# Editing a nanobody against a bacterial HIT domain-containing protein

The target, a HIT domain-containing protein: MLTNRQSSTAHNAEKGGLFIMKKDDCIFCKLANGDIPTNALYEDDIVKVIFDLGPATRGHVLVVPKEHFDNIFSMDEKTAGHVFAVASKIAKFLNDELGCDGMNLLQNNGEIAGQTVFHFHMHIIPRYKGDSVSLKWQEGKLDEKLAHDLIEKLASQQ

The starting nanobody, numbered sequentially along its chain: QVQLQESGGGLVQAGGSLRLSCAASGTISSNNVMGWYRQAPGKEREFVATILIDGVTGYADSVKGRFTISRDNAKNTVYLQMNSLKPEDTAVYYCAVIELSAPGSWRATYYWGQGTQVTVSS

Computed backbone of the complex, before any changes:
Amino acid sequence: MLTNRQSSTAHNAEKGGLFIMKKDDCIFCKLANGDIPTNALYEDDIVKVIFDLGPATRGHVLVVPKEHFDNIFSMDEKTAGHVFAVASKIAKFLNDELGCDGMNLLQNNGEIAGQTVFHFHMHIIPRYKGDSVSLKWQEGKLDEKLAHDLIEKLASQQ
Amino acid sequence: QVQLQESGGGLVQAGGSLRLSCAASGTISSNNVMGWYRQAPGKEREFVATILIDGVTGYADSVKGRFTISRDNAKNTVYLQMNSLKPEDTAVYYCAVIELSAPGSWRATYYWGQGTQVTVSS
């Protein structure tokens, strides 16, 4: 167990039966936990919702857990569920208040997927006709053998 | 290019008060955070309090309710009012300007003052 306030390595404190890890050199750890203040749209014991300082669109926010996870692969299911529940609530609020034409919830894991800050964060991006956001791909064909193999493999682990 | 000048440190008895000031000069981005950090002998520098340009604050748990941070944006000056001082508050207090940069890789750049000694006698 690492202490929460130490050098550049991961540090943590146990709270209410949950393990909370922070990193001293992570700016999102500092923002989520209040070491660097920011205007928060929402905050609870687990997450802080902050405004993106380089927004893709008007109203772009980030759901940032207070515990440090590099990405979704190191995150426990309870925290992941809470992040999505907050994201759902905030997305509904923003949709009503901003009158946007749509909305993306986007969470990137790894550099190839577009992750640039290696502290898990979920984007909530209001969409407007004519905005500059592009999330398109070229459609491929379903690999039926792979799909069958994955279904079988996952079932065998349960 | 950012220069920070702290003042207001000194010796005070436990239970007393001090007010620290720090004036920043030079080119400061509009995204700056100003704040106070401290370093006791044999310990690492630790966060005390920070304040955004619009007045949003953050405090370390050990100082909440006793310390108040404020800023005068016209003078680029940050203040730390320290009340109910305890011997464990004894440290060199450093003024900081923190510039946040986005988009892309979100970075914090720290500019530090020279520090001012605060000593709280029991």
């Amino acid at each position: 167990m690492l202490t929460n306030r130490q050098s550049s390595t991961a540090h943590n404190a146990e709270k209410g039966g949950l393990f909370i890890m922070k990193k001293d050199d992570c700016i999102f750890c500092k923002l989520a936990n209040g070491d660097i203040p920011t205007n928060a749209l929402y905050e609870d014991d687990i997450v802080k919702v902050i405004f993106d300082l380089g927004p893709a669109t008007r109203g772009h926010v980030l759901v940032v857990p207070k515990e440090h996870f590099d990405n979704i692969f190191s995150m426990d299911e309870k925290t992941a569920g809470h992040v999505f529940a907050v994201a759902s609530k905030i997305a509904k609020f923003l949709n009503d208040e901003l009158g946007c034409d749509g909305m993306n919830l986007l969470q990137n894991n790894g550099e190839i997927a577009g992750q640039t800050v290696f502290h898990f964060h979920m984007h909530i991006i209001p969409r407007y006709k004519g905005d500059s956001v592009s999330l398109k791909w070229q459609e491929g064909k379903l690999d039926e053998k792979l799909a069958h193999d994955l279904i079988e493999k996952l079932a065998s682990q349960q | 290019q950012v220069q920070l000048q702290e003042s207001g440190g000194g010796l005070v008895q436990a239970g007393g008060s001090l007010r620290l000031s720090c004036a920043a000069s030079g080119t400061i981005s509009s995204n700056n955070v100003m704040g106070w950090y401290r370093q006791a002998p044999g310990k690492e520098r630790e966060f005390v309090a920070t304040i955004l340009i619009d007045g949003v604050t953050g405090y370390a748990d050990s100082v909440k309710g006793r310390f108040t941070i404020s800023r005068d944006n016209a003078k680029n000056t940050v203040y730390l009012q320290m009340n109910s001082l305890k011997p464990e508050d004894t440290a060199v207090y450093y003024c900081a300007v923190i510039e946040l940069s986005a988009p892309g890789s979100w970075r914090a750049t720290y500019y530090w003052g020279q520090g001012t000694q605060v000593t709280v006698s029991s």

All structures and binding effects described here are computed, and none is measured.

## Trial 1

Q: Can V33K be regarded as beneficial for engaging the target?

A: No, it is predicted to be highly detrimental, so the starting design remains the reference. Val33 in CDR1 rests against target Pro37, while the variant has no reliable pose. A long, charged lysine probably suits that nonpolar ring poorly.

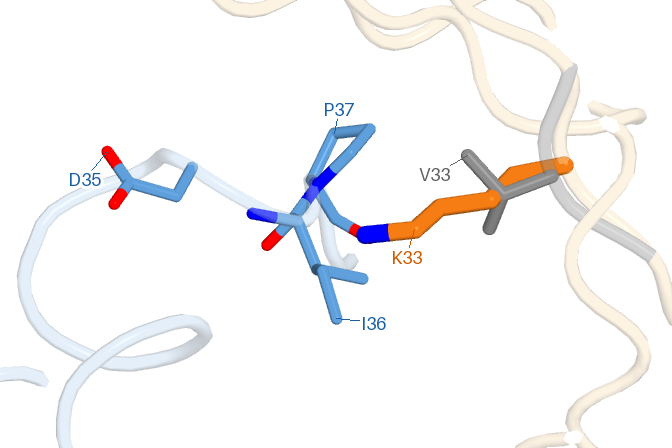
V33K near target Asp35, Ile36 and Pro37, with the old side chain gray, the new one orange and target residues blue. Dashes in these pictures mark polar contacts in a single prediction; the description keeps to bonds found in a majority of the models.

## Trial 2

Q: Does the T50M+D54L variant still hold onto the target as well as before?

A: No, its predicted hold is far weaker. In CDR2, Thr50 hydrogen-bonds to the backbone of target Asp35, and Asp54 to target Asn39. Neither hydrophobic replacement can mimic those polar side chains, which may explain why the variant cannot be placed confidently.

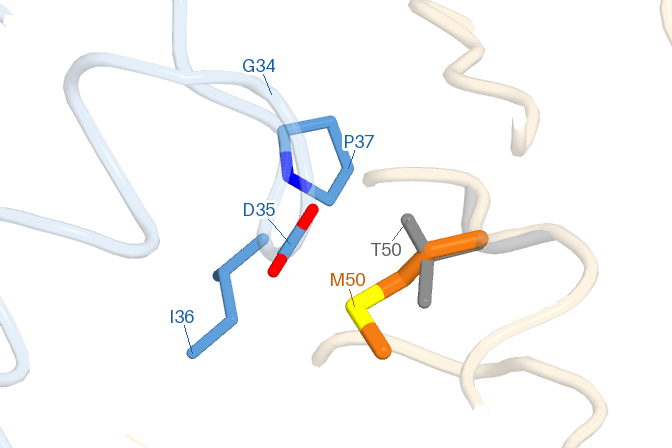
T50M beside target Gly34, Asp35, Ile36 and Pro37.

## Trial 3

Q: Does the Y110Q variant bind more tightly than the reference?

A: Yes, it is predicted to bind more tightly and becomes the reference. Gln110 in CDR3 keeps tyrosine's hydrogen bond to target Lys30 and also meets target Asp25. The pose shifts: binder Arg45 gains a salt bridge to target Asp24, while binder Leu100 leaves target Ile36 and Leu53. The benefit may reflect this whole rearrangement.

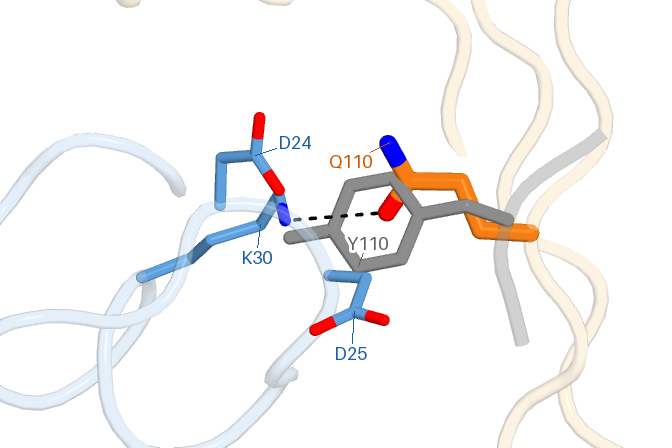
Y110Q with target Asp24, Asp25 and Lys30.

## Trial 4

Q: What binding outcome is expected from N31F+L52N?

A: Binding is likely to be greatly impaired relative to the reference. Asn31 in CDR1 has no steady partner, and Leu52 in CDR2 lies against target Pro37. With both changed, no dependable pose emerges, and this trial cannot apportion the loss.

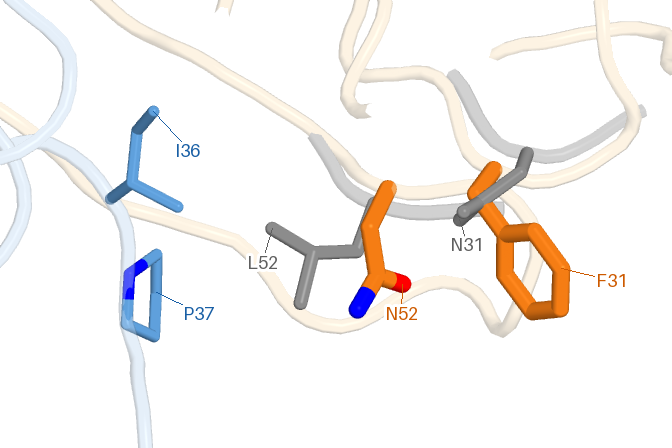
N31F+L52N with target Ile36 and Pro37.

## Trial 5

Q: Would T57D+S105R hurt the binder's grip?

A: Yes, it would sharply weaken predicted binding. Thr57 in CDR2 only grazes target Pro37, and Ser105 in CDR3 just reaches target Leu53. New charges near nonpolar groups may be costly, but the variant's placement is too uncertain to tell.

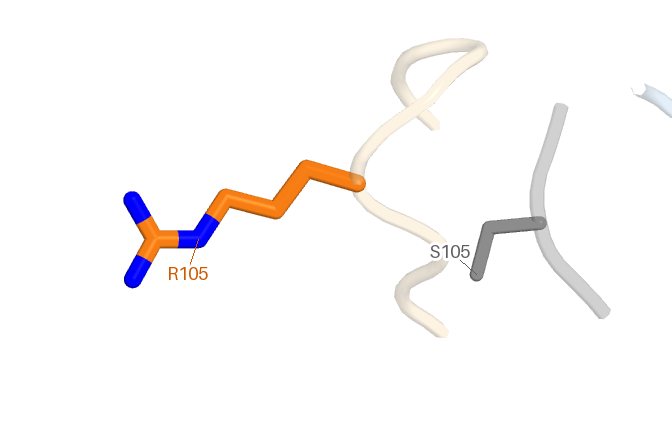
S105R, with no target residue close enough to be drawn.

## Trial 6

Q: Does L52M+V56Y retain, exceed or fall short of the reference's binding?

A: Its computed binding falls far short. Leu52 and Val56 in CDR2 both nestle against target Pro37. Flexible methionine and bulky tyrosine may together spoil that fit, and no convincing complex is found.

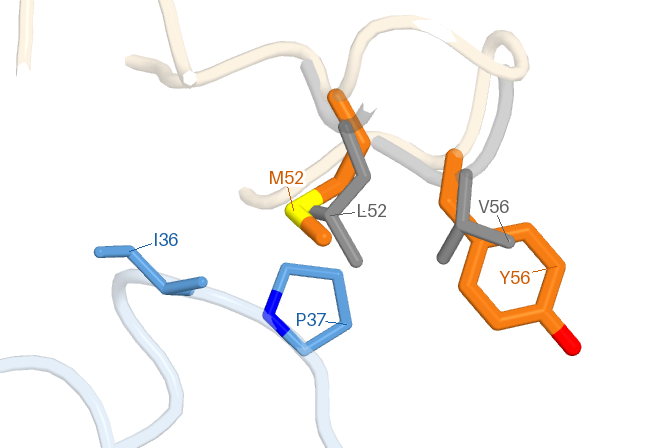
L52M+V56Y near target Ile36 and Pro37.

## Trial 7

Q: Is L52N+P103R beneficial for engaging the target?

A: Yes, it is predicted to be beneficial, and both edits join the reference. Binder Asn52 skims target Pro37, Thr38 and Asn39, replacing leucine's firmer contact with the proline. Position 103 in CDR3 has no steady partner before or after.

The pose shifts, restoring binder Asp54's hydrogen bond to target Asn39 and the contacts of binder Val33 and Leu100 with target Pro37 and Ile36, respectively. Binder Arg45 loses its salt bridge. Neither edit can be credited alone.

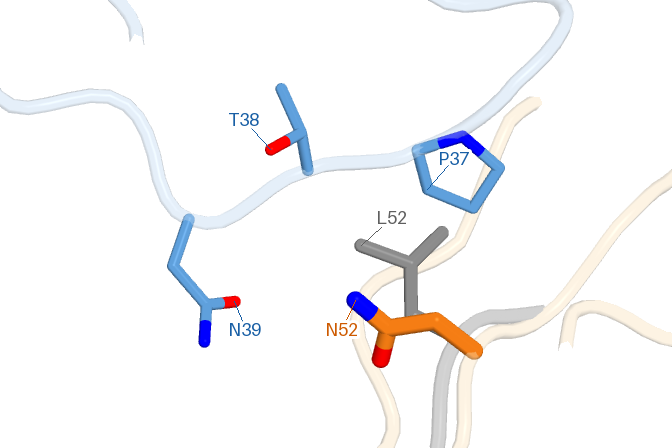
L52N beside target Pro37, Thr38 and Asn39.

## Trial 8

Q: With N31F alone, does the binder hold on as well as before?

A: No, it is predicted to hold on much less well. Binder Asn31 brushes target Leu53, and phenylalanine makes fuller contact with it. That hydrophobic pairing looks reasonable, so the contacts do not explain the loss.

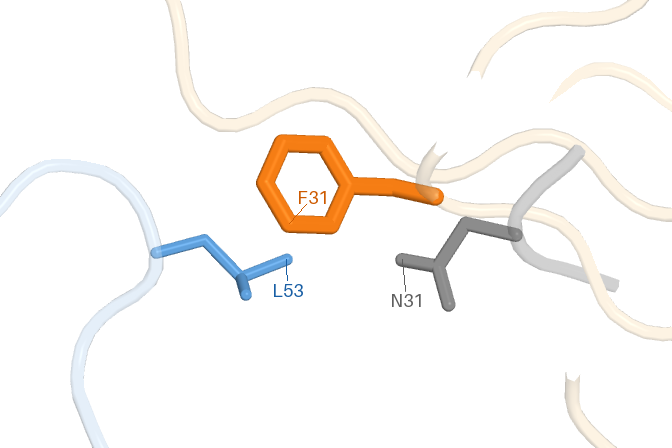
N31F next to target Leu53.

## Trial 9

Q: Does the N31F+T57I variant bind more tightly than the reference?

A: No, its modelled binding is far weaker. Binder Phe31 again sits against target Leu53, while binder Ile57, like threonine, scarcely reaches target Pro37. N31F is the likelier cause, given its effect alone.

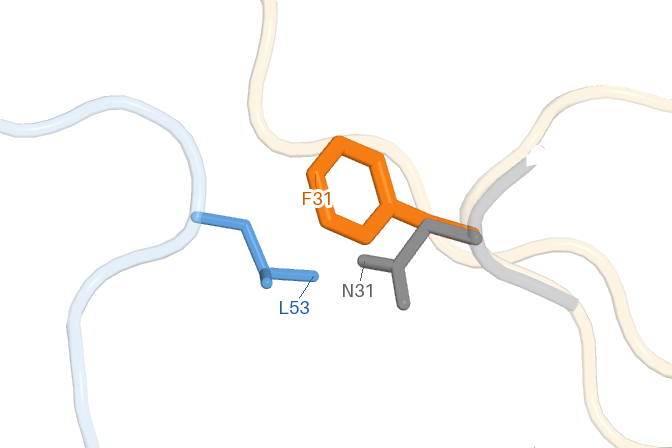
The N31F edit of this pair, with target Leu53.

## Trial 10

Q: How is T50Y+N52W expected to compare with the reference?

A: Binding is likely to be severely impaired. Binder Thr50 hydrogen-bonds to the backbone of target Asp35, and binder Asn52 sits lightly on the same loop. Large aromatic rings may not fit so close to it, and the variant lacks a trustworthy pose.

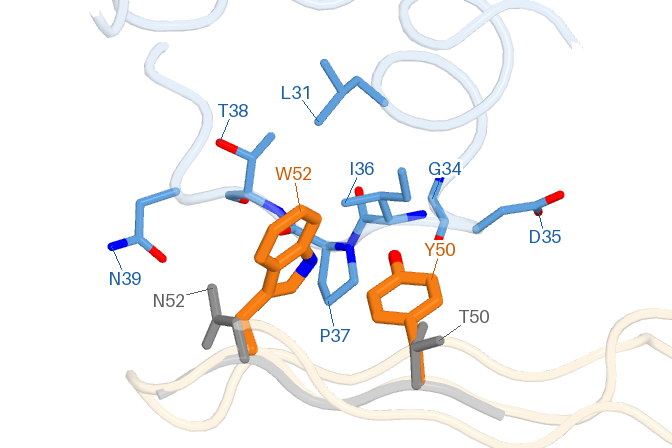
T50Y+N52W with target Leu31 and the stretch from Gly34 to Asn39.

## Trial 11

Q: Would T50R hurt the binder's grip?

A: Yes, the predicted grip is much weaker. Binder Arg50 still contacts target Pro37, but its hydrogen bond moves from the backbone of target Asp35 to that of Gly34. The pose shifts, separating binder Phe47 from target Asp35 and binder Ile98 from target Ile36. The longer side chain seems to bond at its neighbours' expense.

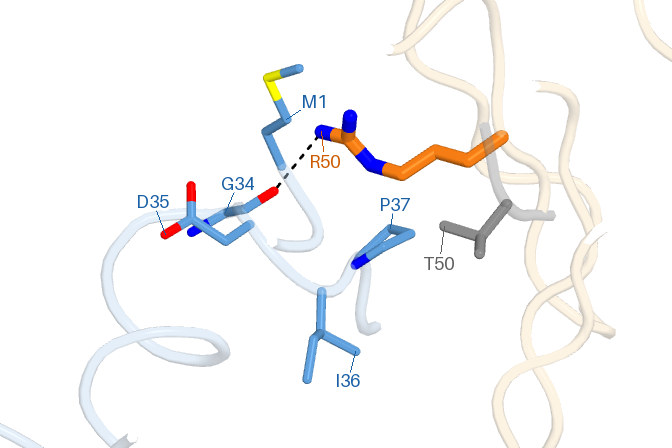
T50R among target Gly34, Asp35, Ile36 and Pro37.

## Trial 12

Q: Does S105T+W106I match, exceed or fall short of the reference?

A: It falls far short in predicted binding. In CDR3, Ser105 now hydrogen-bonds to the backbone of target Thr116, and Trp106 lies among target Ile27, Phe28, Leu31, Asp52, Leu53, Leu62 and Val117. The variant has no well-defined placement. Isoleucine is probably too small for this largely hydrophobic site, though S105T may contribute.

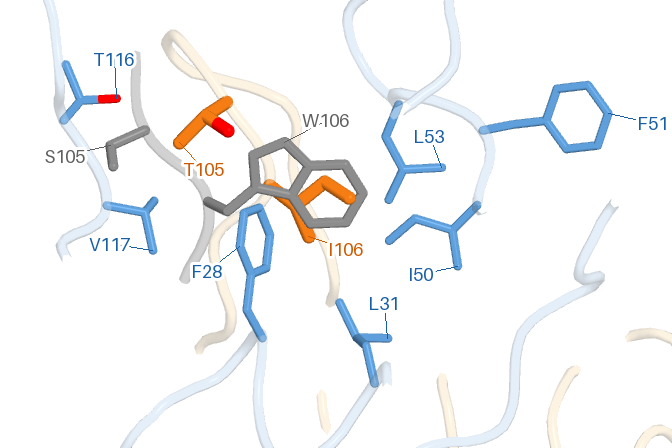
S105T+W106I with target residues including Phe28, Leu31, Leu53, Thr116 and Val117.

## Trial 13

Q: Can N31Y+A108P be considered beneficial for binding?

A: No, it is computed to be strongly detrimental. Binder Asn31 and Ala108 make only glancing contact with target Leu53 and Ile27, respectively, and the variant's pose is uncertain. Tyrosine resembles the unfavorable Phe31, while proline may constrain the CDR3 backbone.

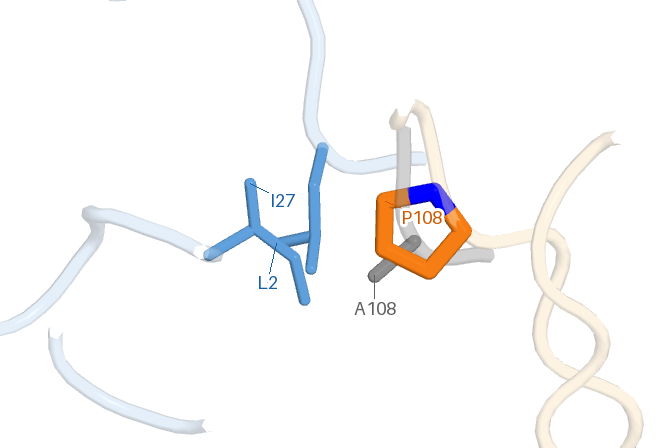
A108P near target Leu2 and Ile27.

## Trial 14

Q: Does the D54G+I98N variant keep its hold on the target?

A: No, its expected hold is far poorer. Glycine removes the CDR2 side chain that bonds to target Asn39, and asparagine replaces a hydrophobic CDR3 partner of target Ile36. Either could contribute to the lack of a credible pose.

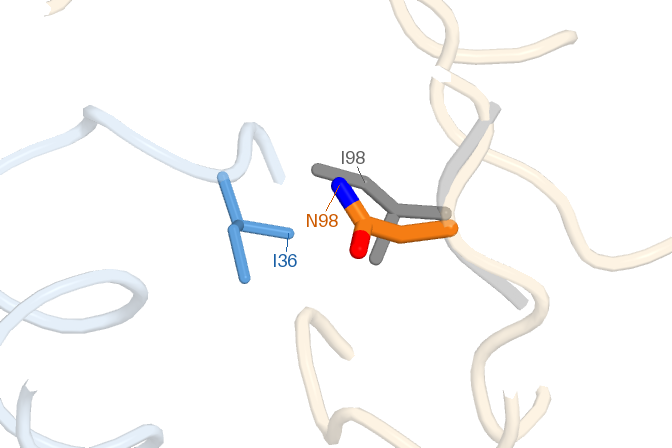
The I98N edit of this pair, with target Ile36.

## Trial 15

Q: Does I98N alone give tighter binding than the reference?

A: No, predicted binding is far looser, again without a reliable pose. This edit is sufficient for a large loss, probably because a polar amide cannot replace binder Ile98's hydrophobic contact with target Ile36. The effect of D54G remains unknown.

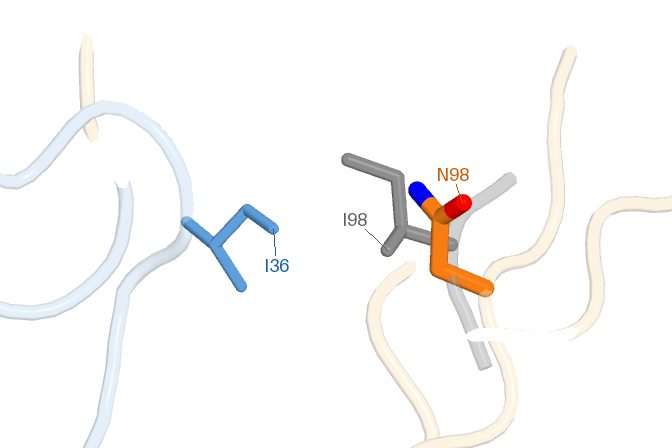
I98N beside target Ile36.

## Trial 16

Q: What is the expected binding outcome of A108E+Q110Y?

A: Binding is likely improved, and this variant becomes the reference. Where alanine hardly reaches target Ile27, binder Glu108 lies against target Ile27 and Lys30 and forms a salt bridge with the lysine. Binder Gln110 by now only brushes that lysine, whereas the restored tyrosine hydrogen-bonds to it. Better pairing with its positive charge plausibly helps, but the pose also shifts and the edits are not tested separately.

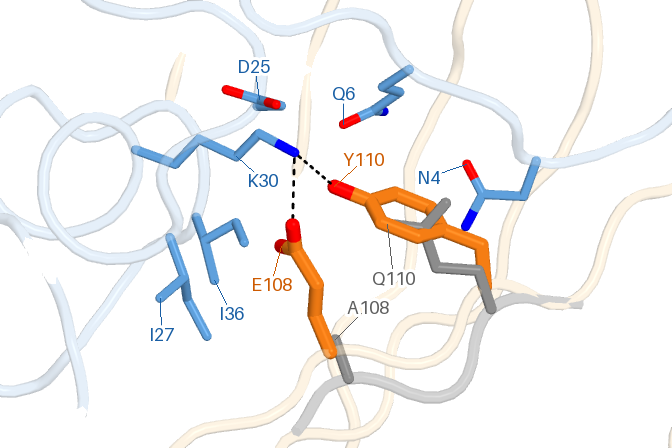
A108E+Q110Y with target residues including Asp25, Ile27, Lys30 and Ile36.

## Trial 17

Q: Would T57I loosen the binder's grip?

A: No, predicted binding holds about steady, and the reference is kept. Threonine and isoleucine at this CDR2 position both just graze target Pro37, so there is probably little to gain or lose.

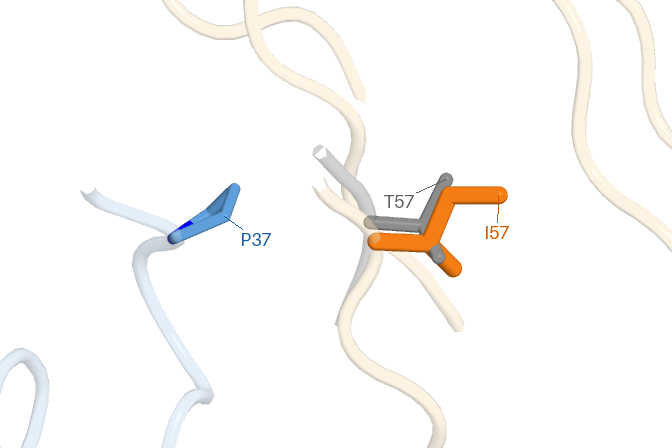
T57I near target Pro37.

## Trial 18

Q: Does G58N retain, exceed or fall short of the reference's binding?

A: It is predicted to fall far short. Gly58 in CDR2 lightly meets target Gly34, while asparagine presses against it and hydrogen-bonds to its backbone. Binder Asp54 and Glu108 gain contacts too, but framework Phe47 loses target Asp35. That loss may matter, although the contacts do not fully explain so large a drop.

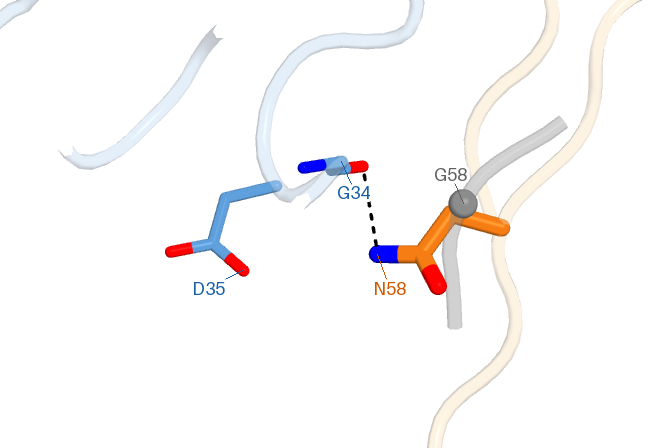
G58N beside target Gly34 and Asp35.

## What this target wants from a binder

The best design overall comes from trial 16, carries L52N+P103R+A108E, and has a confidently modelled interface with far better predicted binding than the start.

Its sequence: QVQLQESGGGLVQAGGSLRLSCAASGTISSNNVMGWYRQAPGKEREFVATINIDGVTGYADSVKGRFTISRDNAKNTVYLQMNSLKPEDTAVYYCAVIELSARGSWRETYYWGQGTQVTVSS

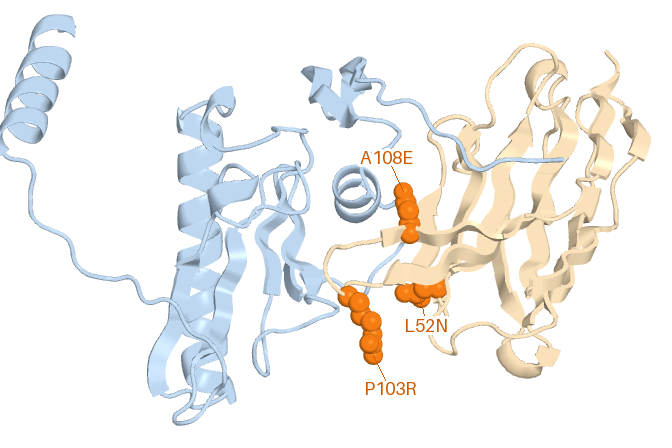
The whole final complex, with the target pale blue, the binder pale orange and side chains that differ from the start as orange spheres.

The predictions favor a large aromatic, binder Trp106, in the hydrophobic site around target Phe28, Leu31 and Val117. Along the target's Gly34 to Asn39 loop, they favor nonpolar binder residues (Val33, Phe47, Val56, Ile98 and Leu100) alongside compact hydrogen-bonding ones (Thr50, Asn52 and Asp54). Target Lys30 appears well served by an acid at binder position 108 together with Tyr110. Several of these preferences rest on paired edits or contacts alone.

The predictions disfavor lysine at binder position 33, asparagine at 58 or 98, aromatics at 31 and bulky side chains at 50. An added contact or hydrogen bond does not guarantee better predicted binding, especially when existing contacts are lost.